The target was a thiol-disulfide oxidoreductase from Gammaproteobacteria, possibly a single domain of it: MESRNIVIFDGVCNLCNNTVNFIIKRDPKQIFCFTPMQSQAAKDLISRYSLVNGYRDTFFLIKLGKCYTRSDAALEICKDLPAL

The starting design was a 94-residue minibinder: NKKKKKVKKLIKLLKKIAKDKKFKKKLIKKTGNPNAVKIFEELLDQFENFLDNEEKVSDSELDSIEDMLVHIVKSVLEDDDEEMLNAMDKVIAQ

In silico complex, binder last:
Amino acid sequence: MESRNIVIFDGVCNLCNNTVNFIIKRDPKQIFCFTPMQSQAAKDLISRYSLVNGYRDTFFLIKLGKCYTRSDAALEICKDLPAL
Amino acid sequence: NKKKKKVKKLIKLLKKIAKDKKFKKKLIKKTGNPNAVKIFEELLDQFENFLDNEEKVSDSELDSIEDMLVHIVKSVLEDDDEEMLNAMDKVIAQ
């Protein structure tokens, strides 16, 4: 079974890259996979899961077939980050 | 930049809110993660460092930081902590 926690982000946004790096540093078990929204992988995920056309939002989490945006994504990510 | 200074004030206030025992308990309950307070404090520090070190921070980036932090705090507190919510709203209104 592939990873079920995929973060889609705007790869040309400095703040978005800063936020992705924040998560990566705290995810040593690599629970989260990251793909920029400009990639073919992101386009395939959007098509596969029939996600809302949300490129106006710059940060998404796909978890168990559900899409979370912005602060909802942040809170959901925090649920899965290691306690230490 | 007035908006940048406002967002920095918001971060400073939220560092104080993150120390509040009621907020800590609610954040841990909301996330189910006993490390959530430390993660939130580190996020605040990272956004502050981003604002200090990045020469050109757009208004859109400033709005994004503000919106994310405000929504996190409001989701955690819900409507139970009028004093902390009012303090946050005052900073935002500047």
């Amino acid at each position: 079974m592939e990873s079920r926690n995929i973060v889609i982000f705007d790869g040309v946004c400095n703040l978005c890259n800063n936020t992705v790096n924040f998560i990566i540093k705290r995810d040593p078990k690599q629970i989260f996979c990251f793909t920029p929204m400009q990639s073919q992988a992101a386009k395939d995920l959007i098509s596969r899961y029939s996600l809302v056309n949300g490129y106006r939002d710059t940060f998404f989490l796909i978890k168990l077939g559900k899409c979370y945006t912005r602060s909802d994504a942040a809170l959901e990510i925090c649920k899965d980050l290691p306690a230490l | 930049n007035k908006k940048k200074k406002k967002v920095k004030k918001l971060i400073k206030l939220l560092k104080k809110i993150a120390k509040d025992k009621k907020f800590k308990k609610k954040l841990i309950k909301k996330t189910g993660n006993p490390n959530a307070v430390k993660i939130f404090e580190e996020l605040l520090d990272q956004f502050e460092n981003f604002l200090d070190n990045e020469e050109k921070v757009s208004d859109s980036e400033l709005d994004s930081i503000e919106d994310m932090l405000v929504h996190i705090v409001k989701s955690v507190l819900e409507d139970d902590d009028e004093e902390m919510l009012n303090a946050m709203d005052k900073v935002i209104a500047q």

The site ran along two stretches of the target. In one, the helical residues Asn14, Leu15, Asn18, Phe22 and Arg26 met the binder's third and fourth helices. In the other, the target's Ser71 faced the fourth helix, while Cys78 and the loop from Leu81 to Leu84 met the region where the binder's second helix turned into its third. All structures and effects described here were computed from predicted models of the interface, and none was measured.

The first mutant had aspartate in place of the binder's Glu42, and computed binding was essentially unchanged. Glutamate had lain against the target's Phe22 and Arg26, forming a salt bridge with the arginine. Aspartate, one carbon shorter, gave up the packing against Arg26 but kept the bridge and the Phe22 contact, suggesting that charge mattered more than reach. The starting design remained the incumbent, the best design so far.

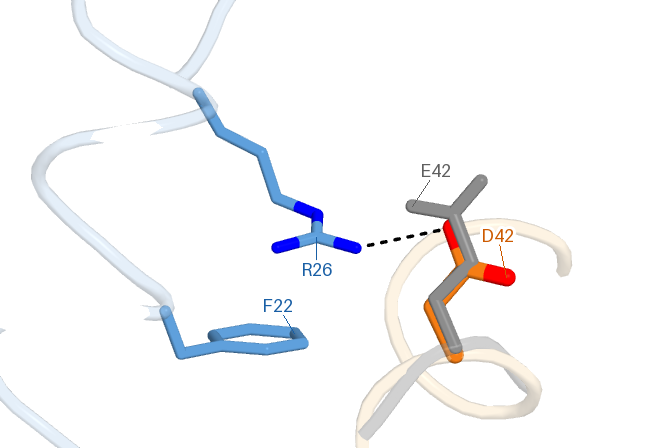
Aspartate in place of Glu42 beside the target's Phe22 and Arg26, with the old side chain gray, the new one orange and target residues blue. Only one of the repeated predictions is pictured each time, with dashes for its possible hydrogen bonds; the text counts only contacts that most of the models share.

With leucine in place of both Thr31 and Asn35, computed binding went down. Leu31 touched the target's Cys78 as threonine had, while position 35 shifted from the target's Leu84 to Ala83. The added hydrophobic bulk thus brought no wider set of partners, though either substitution could have caused the decline. Neither was kept.

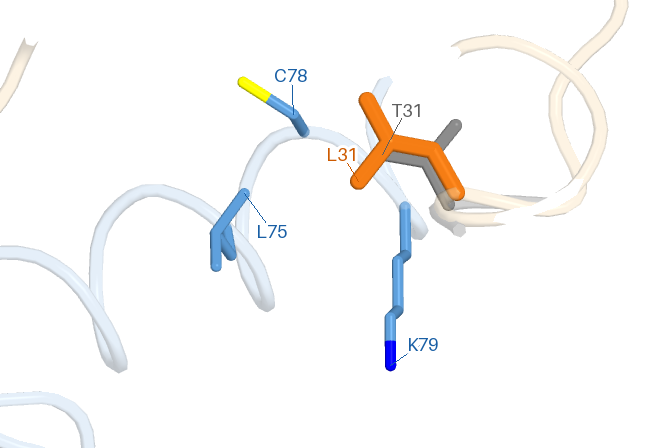
Leucine in place of Thr31, near the target's Leu75, Cys78 and Lys79.

Glutamate in place of His71 had a positive predicted effect. Histidine had rested against the target's Ser71 and hydrogen-bonded to it, whereas glutamate formed a salt bridge with the target's Arg70. The binder also gained contacts from Lys30 to Leu75, Met68 to Arg70 and Ile72 to Ser71. Pairing opposite charges probably helped seat the fourth helix, and this mutant became the incumbent.

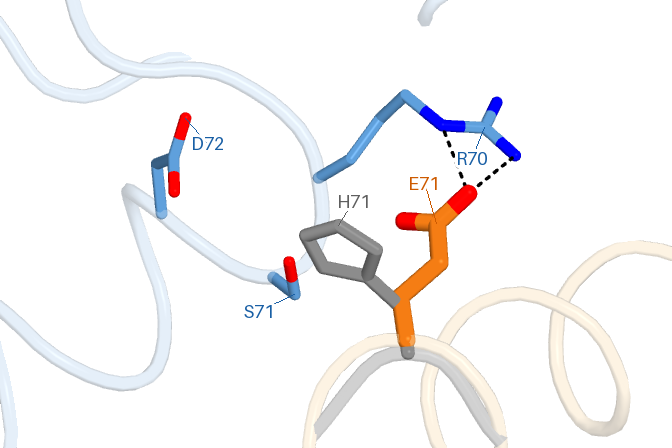
Glutamate in place of His71, with the target's Arg70, Ser71 and Asp72.

Phenylalanine in place of Met68, together with alanine in place of Glu71, lowered computed binding. The ring kept methionine's contacts with the target's Arg70 and Ser71 and added Ala74. Alanine, however, lost the salt bridge and only grazed Ser71, and the binder's Asn35 left the target's Leu84. The missing charge was a plausible cause, although the pairing hid phenylalanine's own effect.

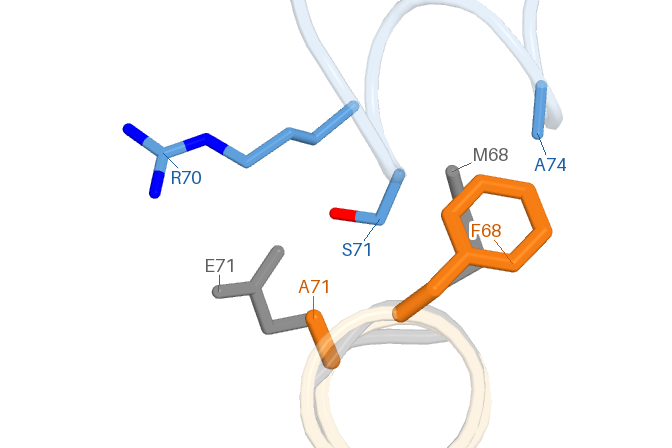
Phenylalanine in place of Met68 and alanine in place of Glu71, by the target's Arg70, Ser71 and Ala74.

For tryptophan in place of both Lys30 and Met68, the predicted effect was negative. Trp30 added the target's Lys79 to the existing Leu75 contact, and Trp68 kept Arg70 while exchanging Ser71 for Thr19 and Phe59. The binder's Ile39 reached Cys78, but its Pro34 and Asn35 came away from the target's Ala83 and Leu84. The large rings may have made their new contacts at the expense of the fit along that loop.

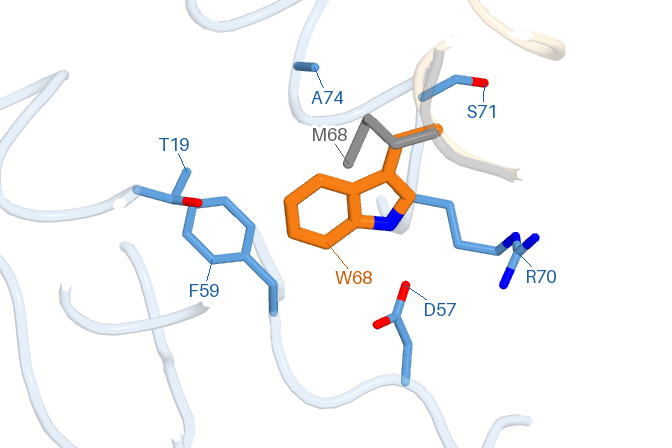
Tryptophan in place of Met68, among target residues including Thr19, Phe59, Arg70 and Ser71.

Glutamate in place of Leu77 left computed binding about level. Neither side chain made steady contact with the target, which probably explained why so different a residue was tolerated. The binder's Asn35 lost touch with the target's Leu84 at no evident cost. The incumbent stood.

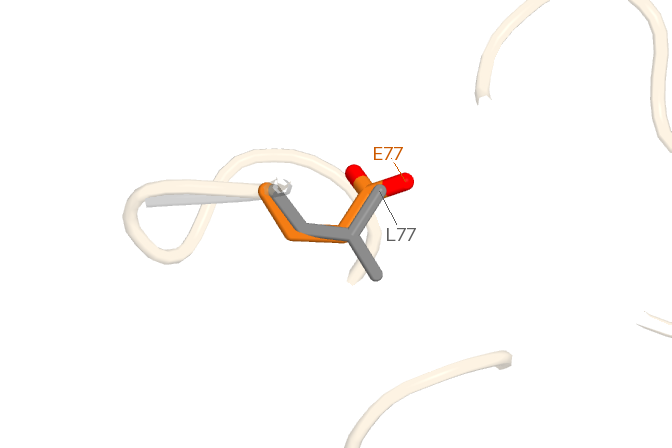
Glutamate in place of Leu77, with no target residue near enough to draw.

When lysine was put in place of Leu43 and arginine in place of Glu71, computed binding fell sharply. Leu43 had sat against the target's Phe22, and Glu71 had paired with Arg70. The mutant could not be placed reliably on the target, so its contacts were unknown. A charge against an aromatic patch and an arginine facing another arginine were both possible liabilities.

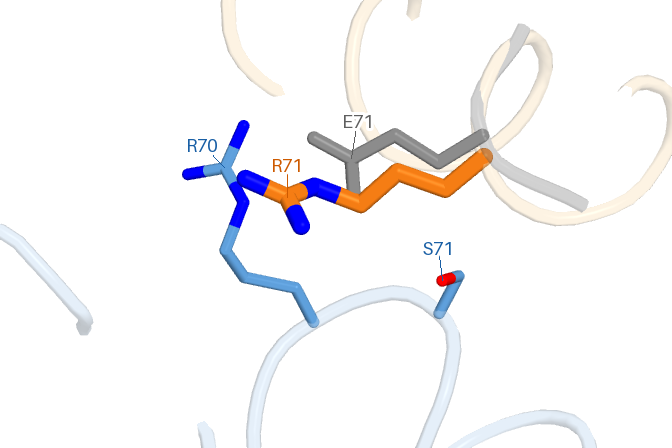
Arginine in place of Glu71, overlaid on the earlier design's pose beside the target's Arg70 and Ser71.

Phenylalanine in place of Thr31 had a strongly negative predicted effect. The ring kept the target's Cys78 and added Leu75, and the binder's Glu71 gained packing and a hydrogen bond with Ser71. Meanwhile, the binder's Pro34 and Ile72 lost their contacts with Ala83 and Ser71. Position 31 seemed to lack room for a large side chain, a reading consistent with the earlier mutant that carried leucine there.

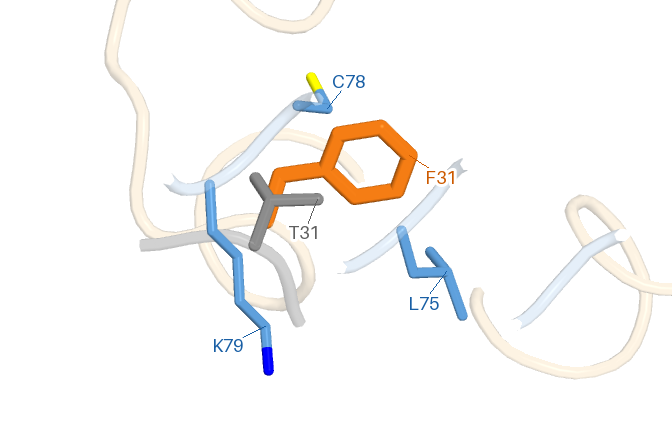
Phenylalanine in place of Thr31, next to the target's Leu75, Cys78 and Lys79.

Methionine in place of Asn33, combined with leucine in place of Phe47, sent computed binding far down. Asn33 had hydrogen-bonded to the target's backbone at Cys78 and Leu81 and touched Ala83, while Phe47 had leaned on the target's Leu15. No trustworthy arrangement emerged for the mutant. Methionine's inability to donate those hydrogen bonds offered one explanation, but the loss of the ring could also have contributed.

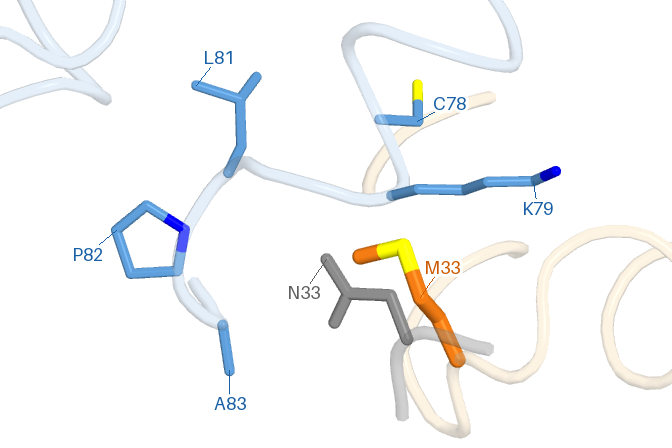
Methionine in place of Asn33, with the target's Cys78, Lys79, Leu81, Pro82 and Ala83.

The next mutant carried leucine in place of Pro34 and tryptophan in place of Glu71, and computed binding dropped steeply. Proline had rested on the target's Ala83, but leucine found no lasting partner. Tryptophan lay against the target's Ser71 with no bridge to Arg70, and the binder's Met68 lost Arg70 too. Removing a loop-stiffening proline and removing a charge pair could each have been costly.

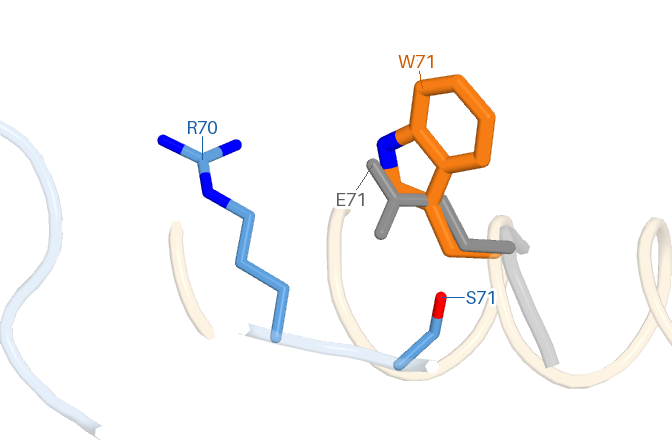
Tryptophan in place of Glu71, beside the target's Arg70 and Ser71.

With methionine in place of Gln46 and leucine in place of Met68, computed binding went up. Glutamine had touched the target's Asn18 and Phe22, hydrogen-bonding to both the side chain and backbone of Asn18. Methionine gave up those bonds, kept both neighbours and added Thr19, while Leu68 preserved the contacts with the target's Arg70 and Ser71. A flexible nonpolar chain may have suited the surface beside Phe22, though neither substitution was tested alone. Both joined Glu71 in the new incumbent.

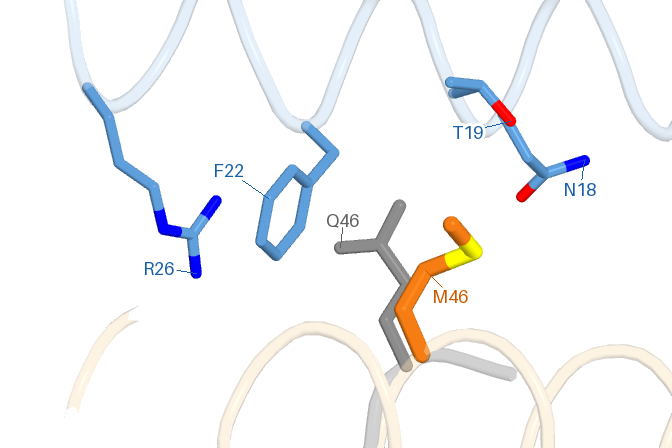
Methionine in place of Gln46, near the target's Asn18, Thr19, Phe22 and Arg26.

Valine in place of Asn33 and tyrosine in place of Glu42 together had a large negative predicted effect. The modelled complex was too uncertain to read new contacts from. Valine's side chain could not have reproduced asparagine's hydrogen bonds to the target backbone, nor could tyrosine have supplied a salt bridge to the target's Arg26. Either loss might have mattered.

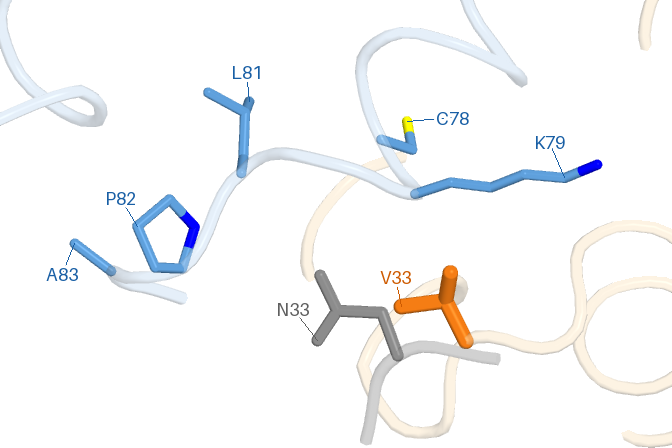
Valine in place of Asn33, by target residues including Cys78, Leu81 and Ala83.

Tryptophan in place of Lys30, this time with glutamine in place of Glu42, brought computed binding down. Trp30 again touched the target's Leu75 and Lys79, and the binder's Pro34 again left Ala83. Glutamine stayed against the target's Phe22 and Arg26 but replaced the salt bridge with a hydrogen bond. Disturbance of the loop by the bulky ring and loss of the charge were both reasonable suspects.

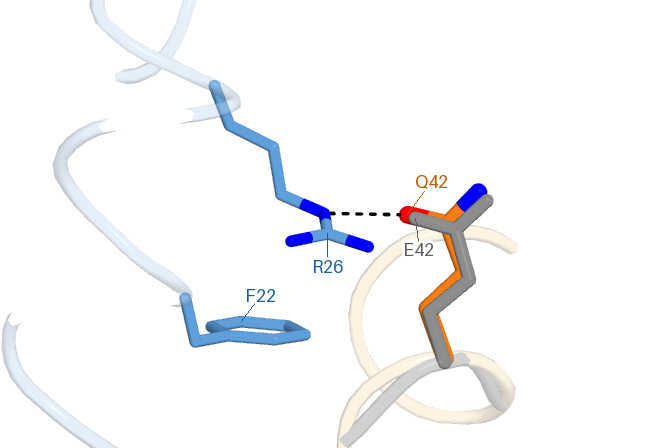
Glutamine in place of Glu42, with the target's Phe22 and Arg26.

For lysine in place of Glu54, the predicted effect was roughly neutral. Both residues merely brushed the target's Asn14 from a binder loop. That even a charge reversal made so little difference suggested a peripheral position, and the substitution was not retained.

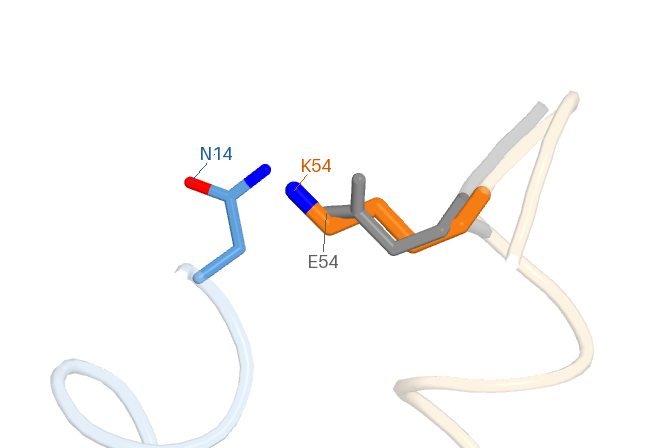
Lysine in place of Glu54, near the target's Asn14.

Aspartate in place of Glu42, tried now on the newer incumbent, left computed binding much as it was. Like glutamate, it lay against the target's Phe22 and Arg26 and formed the salt bridge. Either acid appeared to serve, and Glu42 stayed.

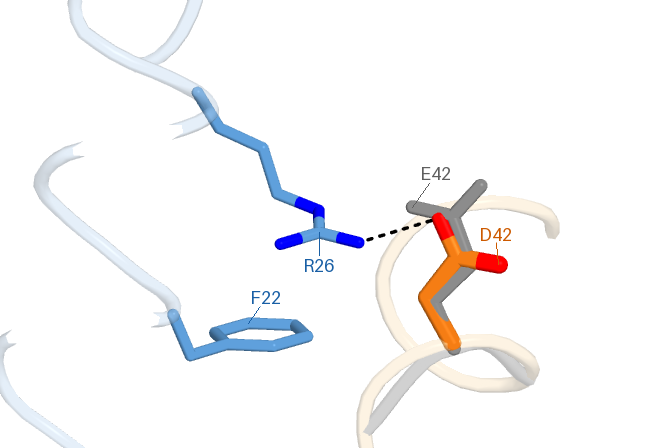
Aspartate in place of Glu42, alongside the target's Phe22 and Arg26.

A mutant with valine in place of Phe47 and leucine in place of Glu71 showed a negative predicted effect. The smaller valine no longer held contact with the target's Leu15, and the binder's Glu61 lost that residue as well. Leu71 still touched the target's Arg70 but could not pair with its charge, while the binder's Leu68 parted from Ser71. The cost could have arisen in either patch.

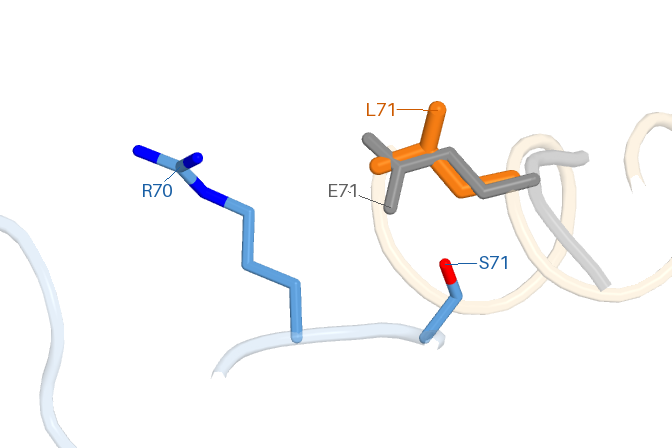
Leucine in place of Glu71, next to the target's Arg70 and Ser71.

With glycine in place of Met46 and histidine in place of Glu71, computed binding went down by a wide margin. Methionine's packing across the target's Asn18, Thr19 and Phe22 dwindled to a faint touch on Asn18. Histidine lost the Arg70 bridge and scarcely reached the target's Ser71, and the binder's Lys30 left Leu75. Besides these losses, glycine's flexibility may have loosened the third helix.

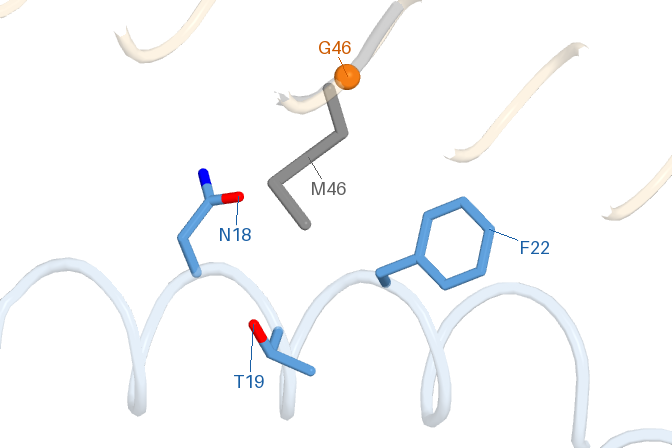
Glycine in place of Met46, by the target's Asn18, Thr19 and Phe22.

The best design overall carried methionine in place of Gln46, leucine in place of Met68 and glutamate in place of His71: NKKKKKVKKLIKLLKKIAKDKKFKKKLIKKTGNPNAVKIFEELLDMFENFLDNEEKVSDSELDSIEDLLVEIVKSVLEDDDEEMLNAMDKVIAQ

Its computed binding was far above that of the starting design, and its interface was predicted with confidence. That interface also included a salt bridge from the binder's unchanged Asp63 to the target's Arg56.

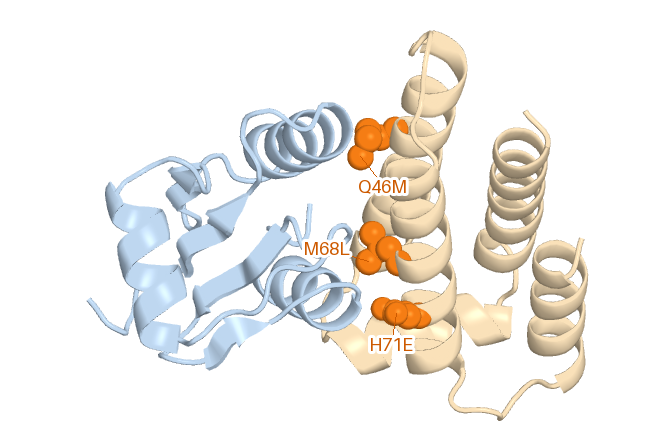
The whole final complex, with the target pale blue, the binder pale orange and the substituted Met46, Leu68 and Glu71 side chains as orange spheres.

Taken together, the predictions favored a binder that covered the target's nonpolar patches and met its arginines with acids. The binder's Ile39, Leu43 and Met46 gathered around Phe22, its Phe47, Phe50 and Ile65 covered Leu15, and its Leu68 lay against Arg70 and Ser71. Glutamate at binder position 71, facing Arg70, was the only substitution to raise computed binding by itself, while Met46 and Leu68 were favored as a pair. At position 42, either acid suited the target's Arg26. Near the target's Cys78 and the following loop, the models preferred the small Thr31, the backbone-bonding Asn33 and the rigid Pro34, though the last two were changed only alongside other residues.

The clearest thing to avoid was a large ring at binder position 31. On the less direct evidence of paired substitutions, the predictions also disfavored aromatic bulk at 30 or 68, loss of the acid at 42 or 71, a positive charge at 43, and smaller side chains at 46 or 47. Large rings often reached new target residues while contacts elsewhere slipped away, so the predictions favored side chains that matched the local chemistry and left the rest of the interface seated.